User: The target is the ethanolamine utilization protein EutQ from Pseudomonadota.

Target sequence: MSVTLYRRAEVDFTLVDPAATPDGEYALARLIGVKQSATLGGGLVKFDNCSIEWTLLYDEILVVLSGRFRLRYGEQLENTVEAGPGDVLWLPNKTRLAYEGEKAELFFAVYPGNWRTLNGYPEV

Starting nanobody, numbered sequentially along the chain: QVQLQESGGGLVQAGGSLRLSCAASGSIIRYYQPGWYRQAPGKQREFVAISAADFNLYAGSVKGRFTISRDNAKNTVYLQMNSLEPEDTAVYYCNVRNPVSSYWGQGTQVTVSA

A model of the two together, with the target as the first chain:
């Protein structure tokens, strides 16, 4: 695999868990997966009027590209951080969190990119 | 569609034990991050336990007393609750999630009497 340009206008997002976002949007574009990289995963993600709970199985870096992003985190999701375009978030492995946003779009990168395989999940 | 059914709730005296079970449709528990949550009357739902792939997390209020486990062959996740206290009284919900999907059960009542 050589250097690849992903032009934003050509990126296709897939709705994720639409039942959890009936009045909003949670959508994902996986650009770098196990076919592209042995180590990293990454892509673009949208959060709008939603709250997506997860416990990380990987380290994650987020960069806000547009909109307003909010992250709740901690044992009972008791901590909150808000971020806007250009802001960078470091999310360490095993963090319990909720992704939230108002018309938010972010770049994400995760390590290891094959975390699904390492944890017995199917690659998607 | 994943369907979850909790069982094992009931009335128990303080200091007692209960084991909750959550049976999932299909053979899917191994592909999700299962967890238990609870909601007492007039309160928000709170996290109790999550079984991740190679680790478990517990709320501080239950650590040492509750144990989450799973049986992938039976497609079932469990919550063993020991040393129950009246403050543990709540409806307990099973949840399974992965990065793309999240599913909830209907809940089972646990009542701990003094």
């Amino acid at each position: 695999m050589s250097v690849t340009l992903y032009r934003r206008a050509e990126v296709d997002f897939t709705l994720v868990d639409p039942a959890a976002t009936p009045d909003g949007e949670y959508a994902l574009a996986r650009l770098i997966g196990v076919k592209q990289s042995a180590t990293l995963g990454g892509g673009l993600v949208k959060f709008d009027n939603c709250s997506i709970e997860w416990t990380l199985l990987y380290d994650e870096i987020l960069v806000v590209l547009s909109g307003r992003f909010r992250l709740r985190y901690g044992e009972q999701l008791e901590n909150t951080v808000e971020a806007g375009p250009g802001d960078v978030l470091w999310l360490p492995n095993k963090t319990r969190l909720a992704y939230e946003g108002e018309k938010a779009e972010l770049f994400f990168a995760v390590y290891p990119g094959n975390w699904r395989t390492l944890n017995g999940y199917p690659e998607v | 569609q994943v369907q979850l059914q909790e069982s094992g709730g009931g009335l128990v005296q303080a200091g007692g034990s209960l084991r909750l079970s959550c049976a999932a449709s299909g053979s899917i528990i191994r592909y999700y991050q299962p967890g238990w949550y609870r909601q007492a009357p007039g309160k928000q739902r709170e996290f109790v336990a999550i079984s991740a792939a190679d680790f478990n997390l517990y709320a501080g209020s239950v650590k040492g007393r509750f144990t989450i486990s799973r049986d992938n062959a039976k497609n079932t996740v469990y919550l063993q609750m020991n040393s129950l206290e009246p403050e543990d009284t709540a409806v307990y919900y099973c949840n399974v999630r992965n990065p793309v999907s999240s599913y909830w059960g209907q809940g089972t009542q646990v009542t701990v009497s003094a």

Advisor: All structures and binding outcomes here come from computational prediction rather than measurement.

User: Would one expect the R97K variant to bind less well than the starting nanobody?

Advisor: No, comparable binding is expected. Arg97, in the binder's CDR3, lies against the target's Glu53 and Trp54, forming a salt bridge with Glu53 and a hydrogen bond to its backbone. Lysine keeps the positive charge and touches both residues but makes neither bond, which suggests those bonds are dispensable. The starting nanobody remains the parent sequence.

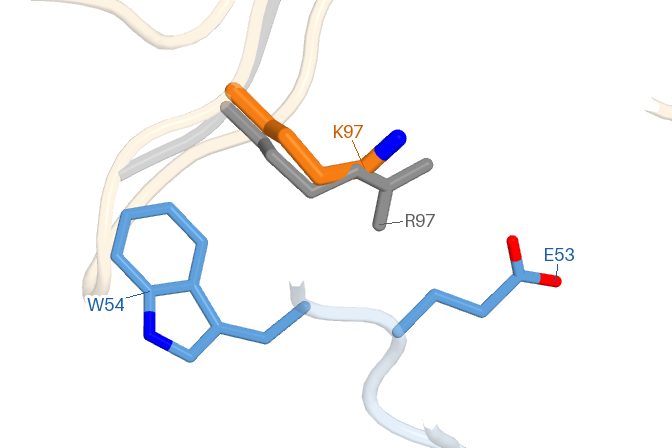
R97K beside the target's Glu53 and Trp54, with the old side chain gray, the new one orange and target residues blue. The close-ups each come from a single predicted structure, whose polar contacts are dashed; only those that persist from model to model count as bonds in the text.

User: Is the V100G variant a better binder than the parent sequence?

Advisor: Yes, it is predicted to be better. Val100 in CDR3 rests against the target's Val16, whereas glycine only grazes Val16, Asp17 and Tyr26. The binder's Ser101 gains a hydrogen bond to the target's Asp17, perhaps because glycine lets the loop settle differently.

Three contacts disappear: binder Tyr31 with target Tyr121, binder Pro99 with target Trp115, and the bond from binder Arg97 to the target's Glu53 backbone. V100G is carried forward in the parent sequence.

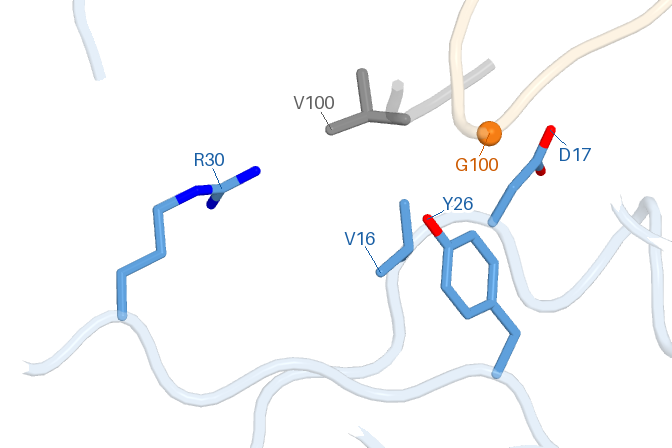
V100G with the target's Val16, Asp17, Tyr26 and Arg30.

User: Predict the consequence of L57F for target engagement.

Advisor: Probably weaker engagement. The binder's Leu57, in CDR2, brushes the target's Thr55 and Lys94, while the larger phenylalanine leans on the target's Arg96. The binder also recovers the Arg97 backbone bond and the Pro99 contact that were just lost. These gains do not explain the decline, but they show that added contacts need not improve a prediction. Leucine stays.

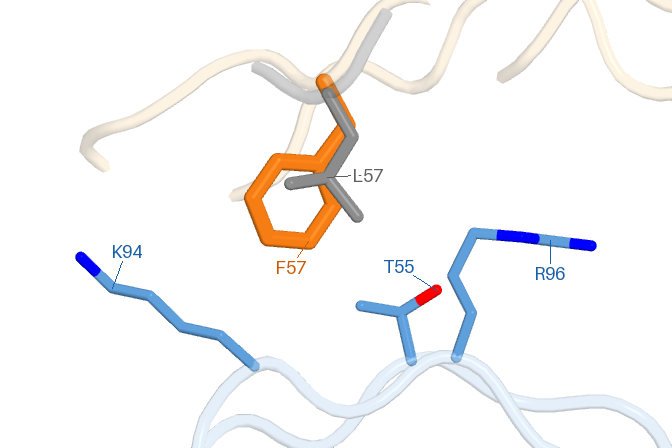
L57F with the target's Thr55, Lys94 and Arg96.

User: Does Q33F do anything to binding at all?

Advisor: Yes, it is predicted to weaken it greatly. Gln33 in CDR1 sits against the target's Trp54 and Thr55 and hydrogen-bonds to the Thr55 backbone. Phenylalanine is bulkier and has no polar group to make that bond, either of which could matter. The variant has no reliably predicted binding arrangement, so its contacts are unknown. Glutamine stays.

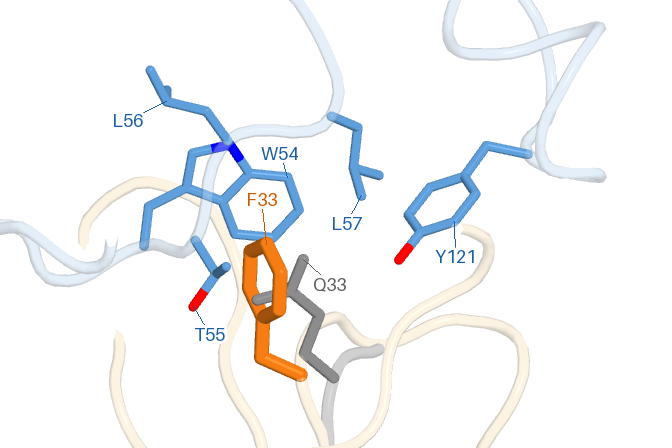
Q33F, laid onto the parent sequence's pose, with the target's Trp54, Thr55, Leu56, Leu57 and Tyr121.

User: Does Y31F weaken or strengthen the binder's grip?

Advisor: Neither, the modelled grip is essentially unchanged. Tyr31 in CDR1 rests on the target's Pro122, and phenylalanine does the same. Aromatic rings fit well against proline, so the ring appears sufficient without the hydroxyl. The parent sequence keeps tyrosine.

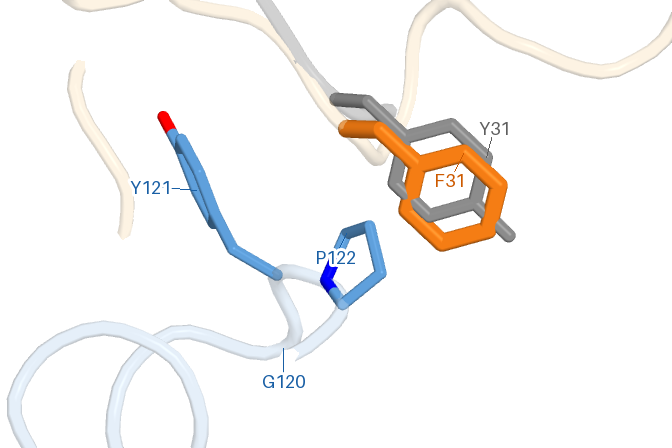
Y31F with the target's Gly120, Tyr121 and Pro122.

User: Report the expected binding outcome of A59I relative to the parent sequence.

Advisor: Likely much impaired. Ala59 in CDR2 fits against the target's Glu75. Isoleucine meets the target's Gln76 instead, and the binder's framework residue Phe47 also loses its contact with Glu75. A plausible reading is that a branched side chain is too large here and displaces the binder from this target loop. Alanine stays.

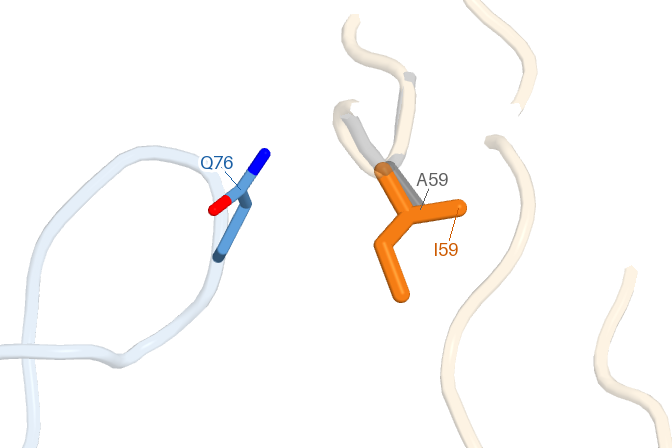
A59I near the target's Gln76, with the old binder laid onto the new pose.

User: Would one expect the R97G variant to bind less well than the parent sequence?

Advisor: No, similar binding is expected. Glycine gives up the contact and salt bridge with the target's Glu53 and only skims Trp54. The binder's Pro99 also trades its backbone hydrogen bond to the target's Tyr26 for a packing contact with that residue. As with lysine, the salt bridge seems optional. The change is not adopted.

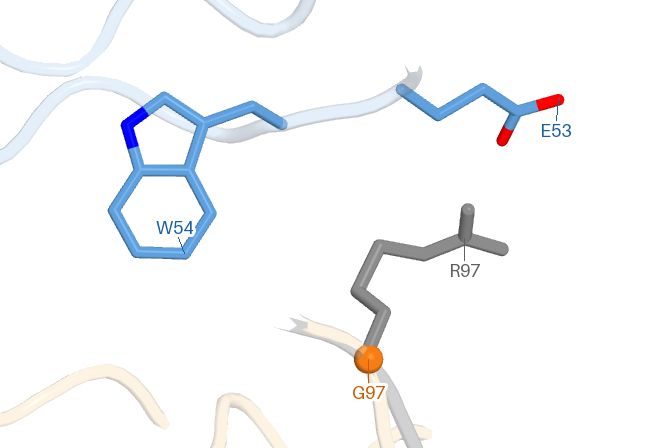
R97G with the target's Glu53 and Trp54.

User: Is the Q33S variant a better binder than the parent sequence?

Advisor: No, it is predicted to be far poorer, and again no dependable binding arrangement emerges. Serine is polar but probably too short to reproduce glutamine's fit against the target's Trp54 and Thr55, or its bond to the Thr55 backbone. Together with phenylalanine, this suggests the position needs both reach and a hydrogen-bonding tip. Gln33 stays.

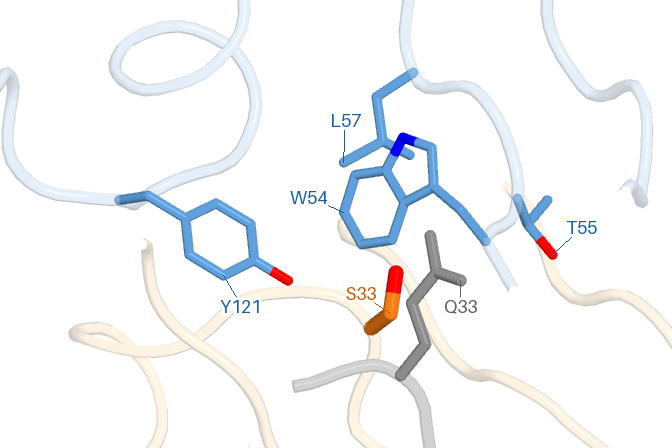
Q33S with the target's Trp54, Thr55, Leu57 and Tyr121.

User: Predict the consequence of P99I for target engagement.

Advisor: Probably no change in engagement. Pro99 in CDR3 touches the target's Trp54 and hydrogen-bonds through its backbone to Tyr26. Isoleucine keeps the hydrophobic contact but loses the bond, while the binder's Tyr31 regains the target's Tyr121. The loss and gain may offset each other. The parent sequence is unchanged.

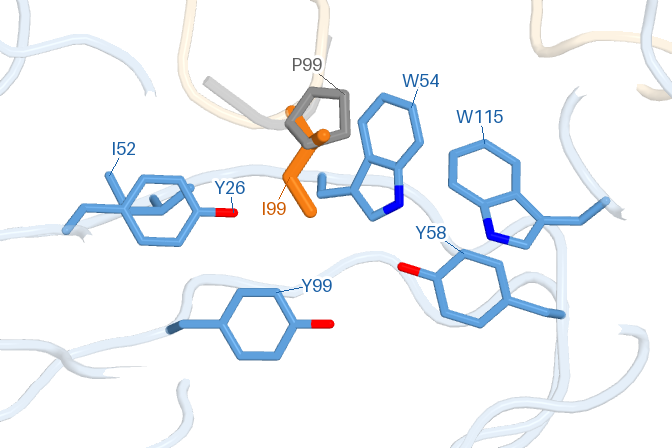
P99I with the target's Tyr26, Ile52, Trp54, Tyr58, Tyr99 and Trp115.

User: Does R97S do anything to binding at all?

Advisor: Yes, it weakens predicted binding. Serine loses the contact and salt bridge with the target's Glu53 and only grazes Trp54, and the binder's Pro99 loses its bond to the target's Tyr26. Glycine loses the same interactions without a penalty, so they cannot be the whole explanation. With glycine, Pro99 gains a substitute contact with Tyr26, which might account for the difference. Arginine stays.

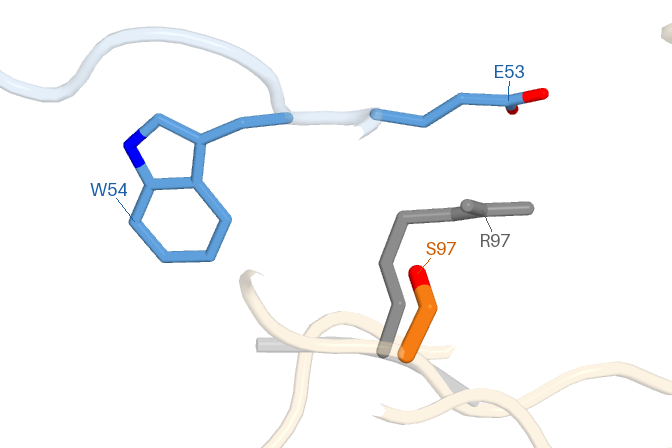
R97S with the target's Glu53 and Trp54.

User: Does P99L weaken or strengthen the binder's grip?

Advisor: It strengthens the modelled grip. Leucine keeps proline's backbone bond to the target's Tyr26 and its contact with Trp54, and also reaches Trp115. A longer hydrophobic side chain seems to suit these two tryptophans. Isoleucine, which branches closer to the backbone, neither reaches Trp115 nor keeps the bond, so shape probably matters too. P99L joins V100G in the parent sequence.

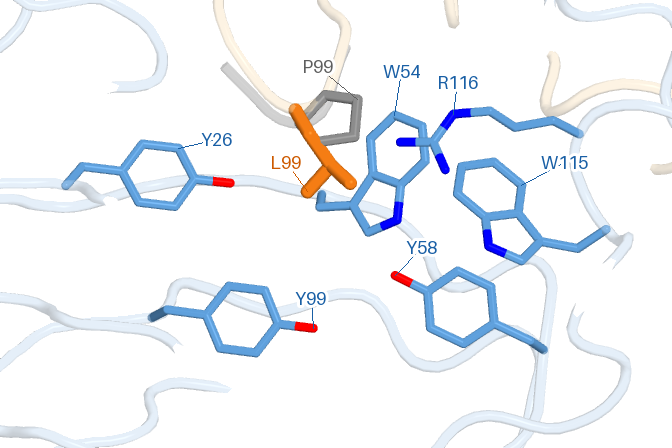
P99L with the target's Tyr26, Trp54, Tyr58, Tyr99, Trp115 and Arg116.

User: Report the expected binding outcome of L57R relative to the parent sequence.

Advisor: Likely severely impaired. The binder's Leu57 lightly touches the target's Thr55, Lys94 and Arg96. Arginine forms a hydrogen bond to the Lys94 backbone, but brings positive charge near two basic target residues. Repulsion may contribute, and since neutral phenylalanine also fares worse, bulk may be a problem as well. Leucine stays.

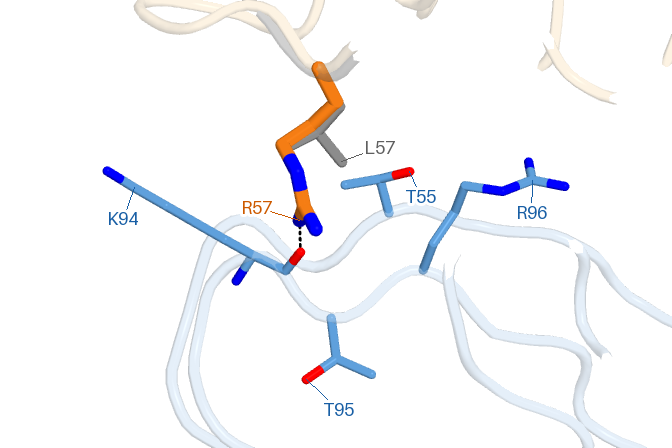
L57R with the target's Thr55, Lys94, Thr95 and Arg96.

User: Would one expect the Y32I variant to bind less well than the parent sequence?

Advisor: Yes, weaker binding is expected. Both tyrosine and isoleucine at this CDR1 position make only glancing contact with the target's Tyr121. The difference appears in CDR3, where the binder's Leu99 loses its bond to the target's Tyr26 and its contact with Trp115. Tyr32 may therefore help hold that loop in place, and it is retained.

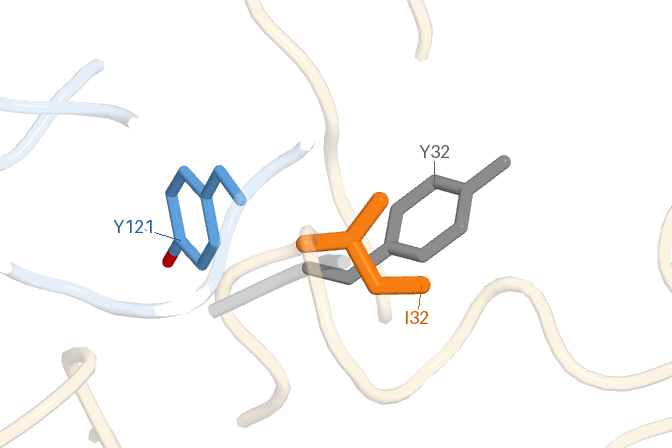
Y32I with the target's Tyr121.

User: Is the I29L variant a better binder than the parent sequence?

Advisor: No, it is predicted to be poorer. Neither isoleucine nor leucine at this CDR1 position touches the target consistently, so the contacts do not explain the result. An effect on the loop's own shape is possible. Ile29 stays.

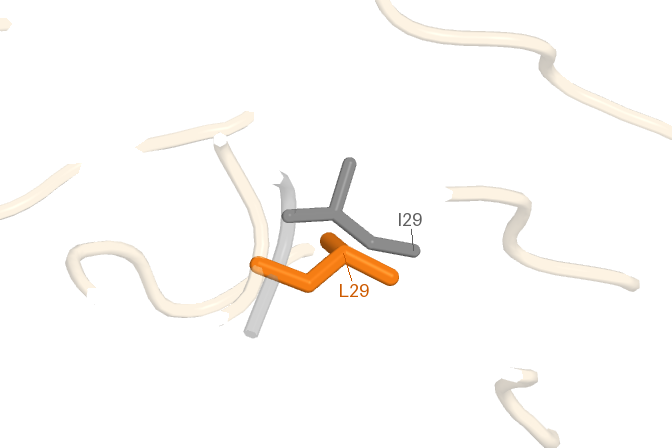
I29L, with no target residue close enough to be drawn.

User: Predict the consequence of N56T for target engagement.

Advisor: Probably no change in engagement. Asn56 in CDR2 has no persistent contact with the target, and neither does threonine. Exchanging one small polar side chain for another seems to be tolerated here. The parent sequence keeps asparagine.

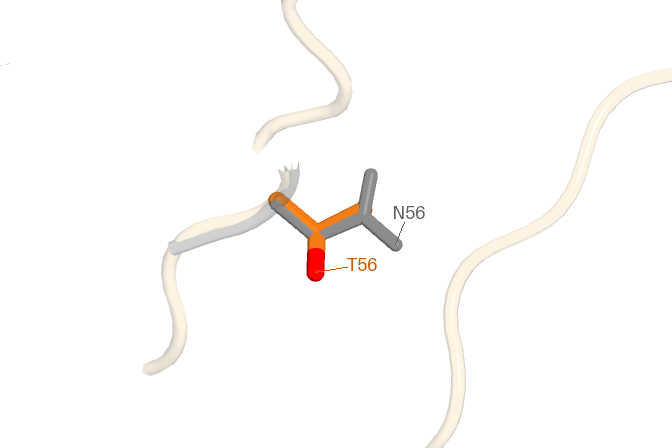
N56T, with no target residue near enough to show.

User: Does L99M do anything to binding at all?

Advisor: Not really, it is predicted to be neutral. Methionine preserves leucine's contacts with the target's Trp54 and Trp115, along with the backbone bond to Tyr26. That supports the idea that this CDR3 position suits a long hydrophobic side chain without branching next to the backbone. Leucine stays.

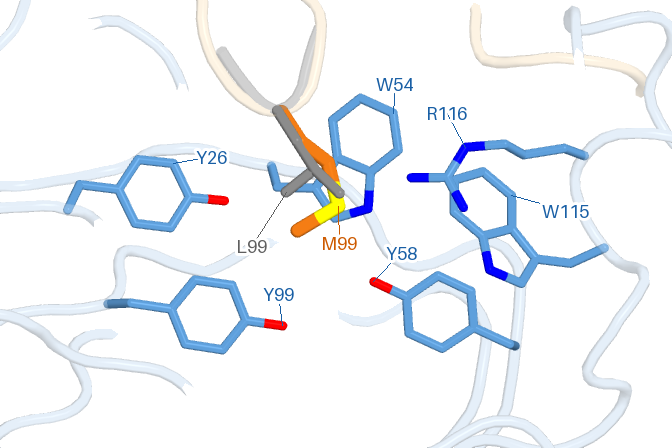
L99M with the target's Tyr26, Trp54, Tyr58, Tyr99, Trp115 and Arg116.

User: Does R97D weaken or strengthen the binder's grip?

Advisor: It sharply weakens the modelled grip. Aspartate loses the salt bridge with the target's Glu53 and only brushes Glu53 and Trp54. Lysine and glycine manage without that bridge, and serine suffers less, so the likely extra cost is a negative charge facing a glutamate. Arginine stays.

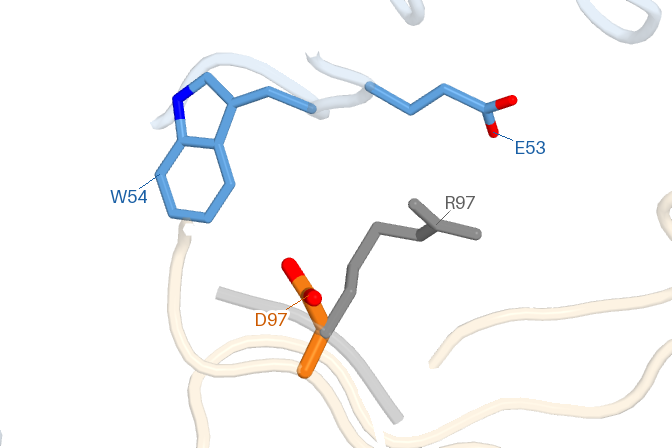
R97D with the target's Glu53 and Trp54.

User: Report the expected binding outcome of G100T relative to the parent sequence.

Advisor: Likely comparable. Gly100 in CDR3 skims the target's Val16, Asp17 and Ala20, while threonine rests against Val16, as valine originally does. Glycine's flexibility thus seems unnecessary, at least with leucine at binder position 99. The contacts do not settle why glycine improves on valine yet only matches the similarly shaped threonine. Glycine stays.

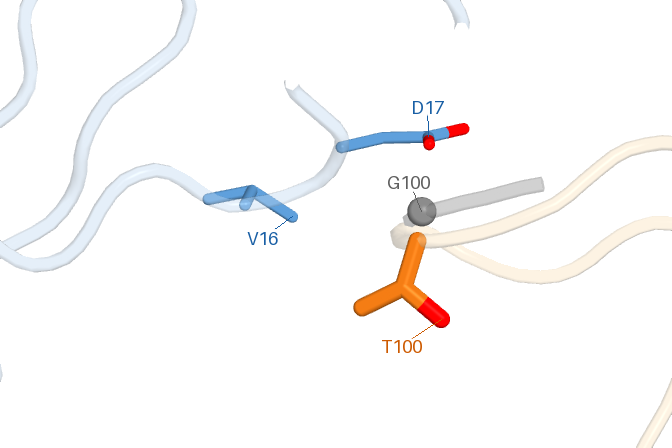
G100T with the target's Val16 and Asp17.

User: Which design is best overall?

Advisor: The nanobody carrying P99L+V100G. It is predicted to bind far better than the starting one, and its interface is modelled with confidence.

Final sequence: QVQLQESGGGLVQAGGSLRLSCAASGSIIRYYQPGWYRQAPGKQREFVAISAADFNLYAGSVKGRFTISRDNAKNTVYLQMNSLEPEDTAVYYCNVRNLGSSYWGQGTQVTVSA

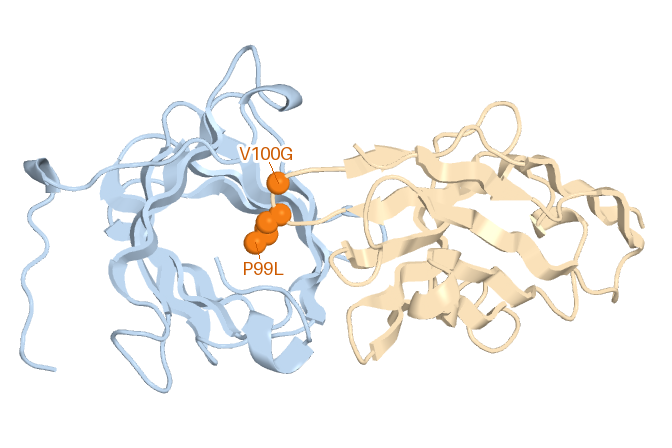
The whole final complex, with the target pale blue, the binder pale orange and the side chains changed by P99L+V100G as orange spheres.

User: What does this target want from a binder?

Advisor: In CDR1, the predictions favor Gln33, which lies against the target's Trp54 and Thr55 and bonds to the Thr55 backbone. They accept tyrosine or phenylalanine at binder position 31, against the target's Pro122. They also favor keeping Ile29 and Tyr32, although these make little or no direct contact.

In CDR3, they favor leucine or methionine at position 99, touching the target's Trp54 and Trp115 with a backbone bond to Tyr26. Glycine or threonine suits position 100, beside the Ser101 that bonds to the target's Asp17. Arginine at position 97 pairs with the target's Glu53, though lysine and glycine are tolerated.

In CDR2, they favor a small Ala59 against the target's Glu75 and leucine at position 57. The binder's Ala53 meets the target's Leu57 and Asn119, and its Phe55 meets the target's Thr55, Leu57 and Lys94. From the framework, Tyr37 bonds to the target's Arg96, Phe47 touches Glu75 and Arg96 and bonds to Gln76, and Gly60 bonds to Glu75. No variant tests Ala53, Phe55 or these framework residues.

The predictions argue most strongly against phenylalanine or serine at binder position 33, isoleucine at 59, arginine at 57 and aspartate at 97. They also disfavor phenylalanine at 57 and serine at 97.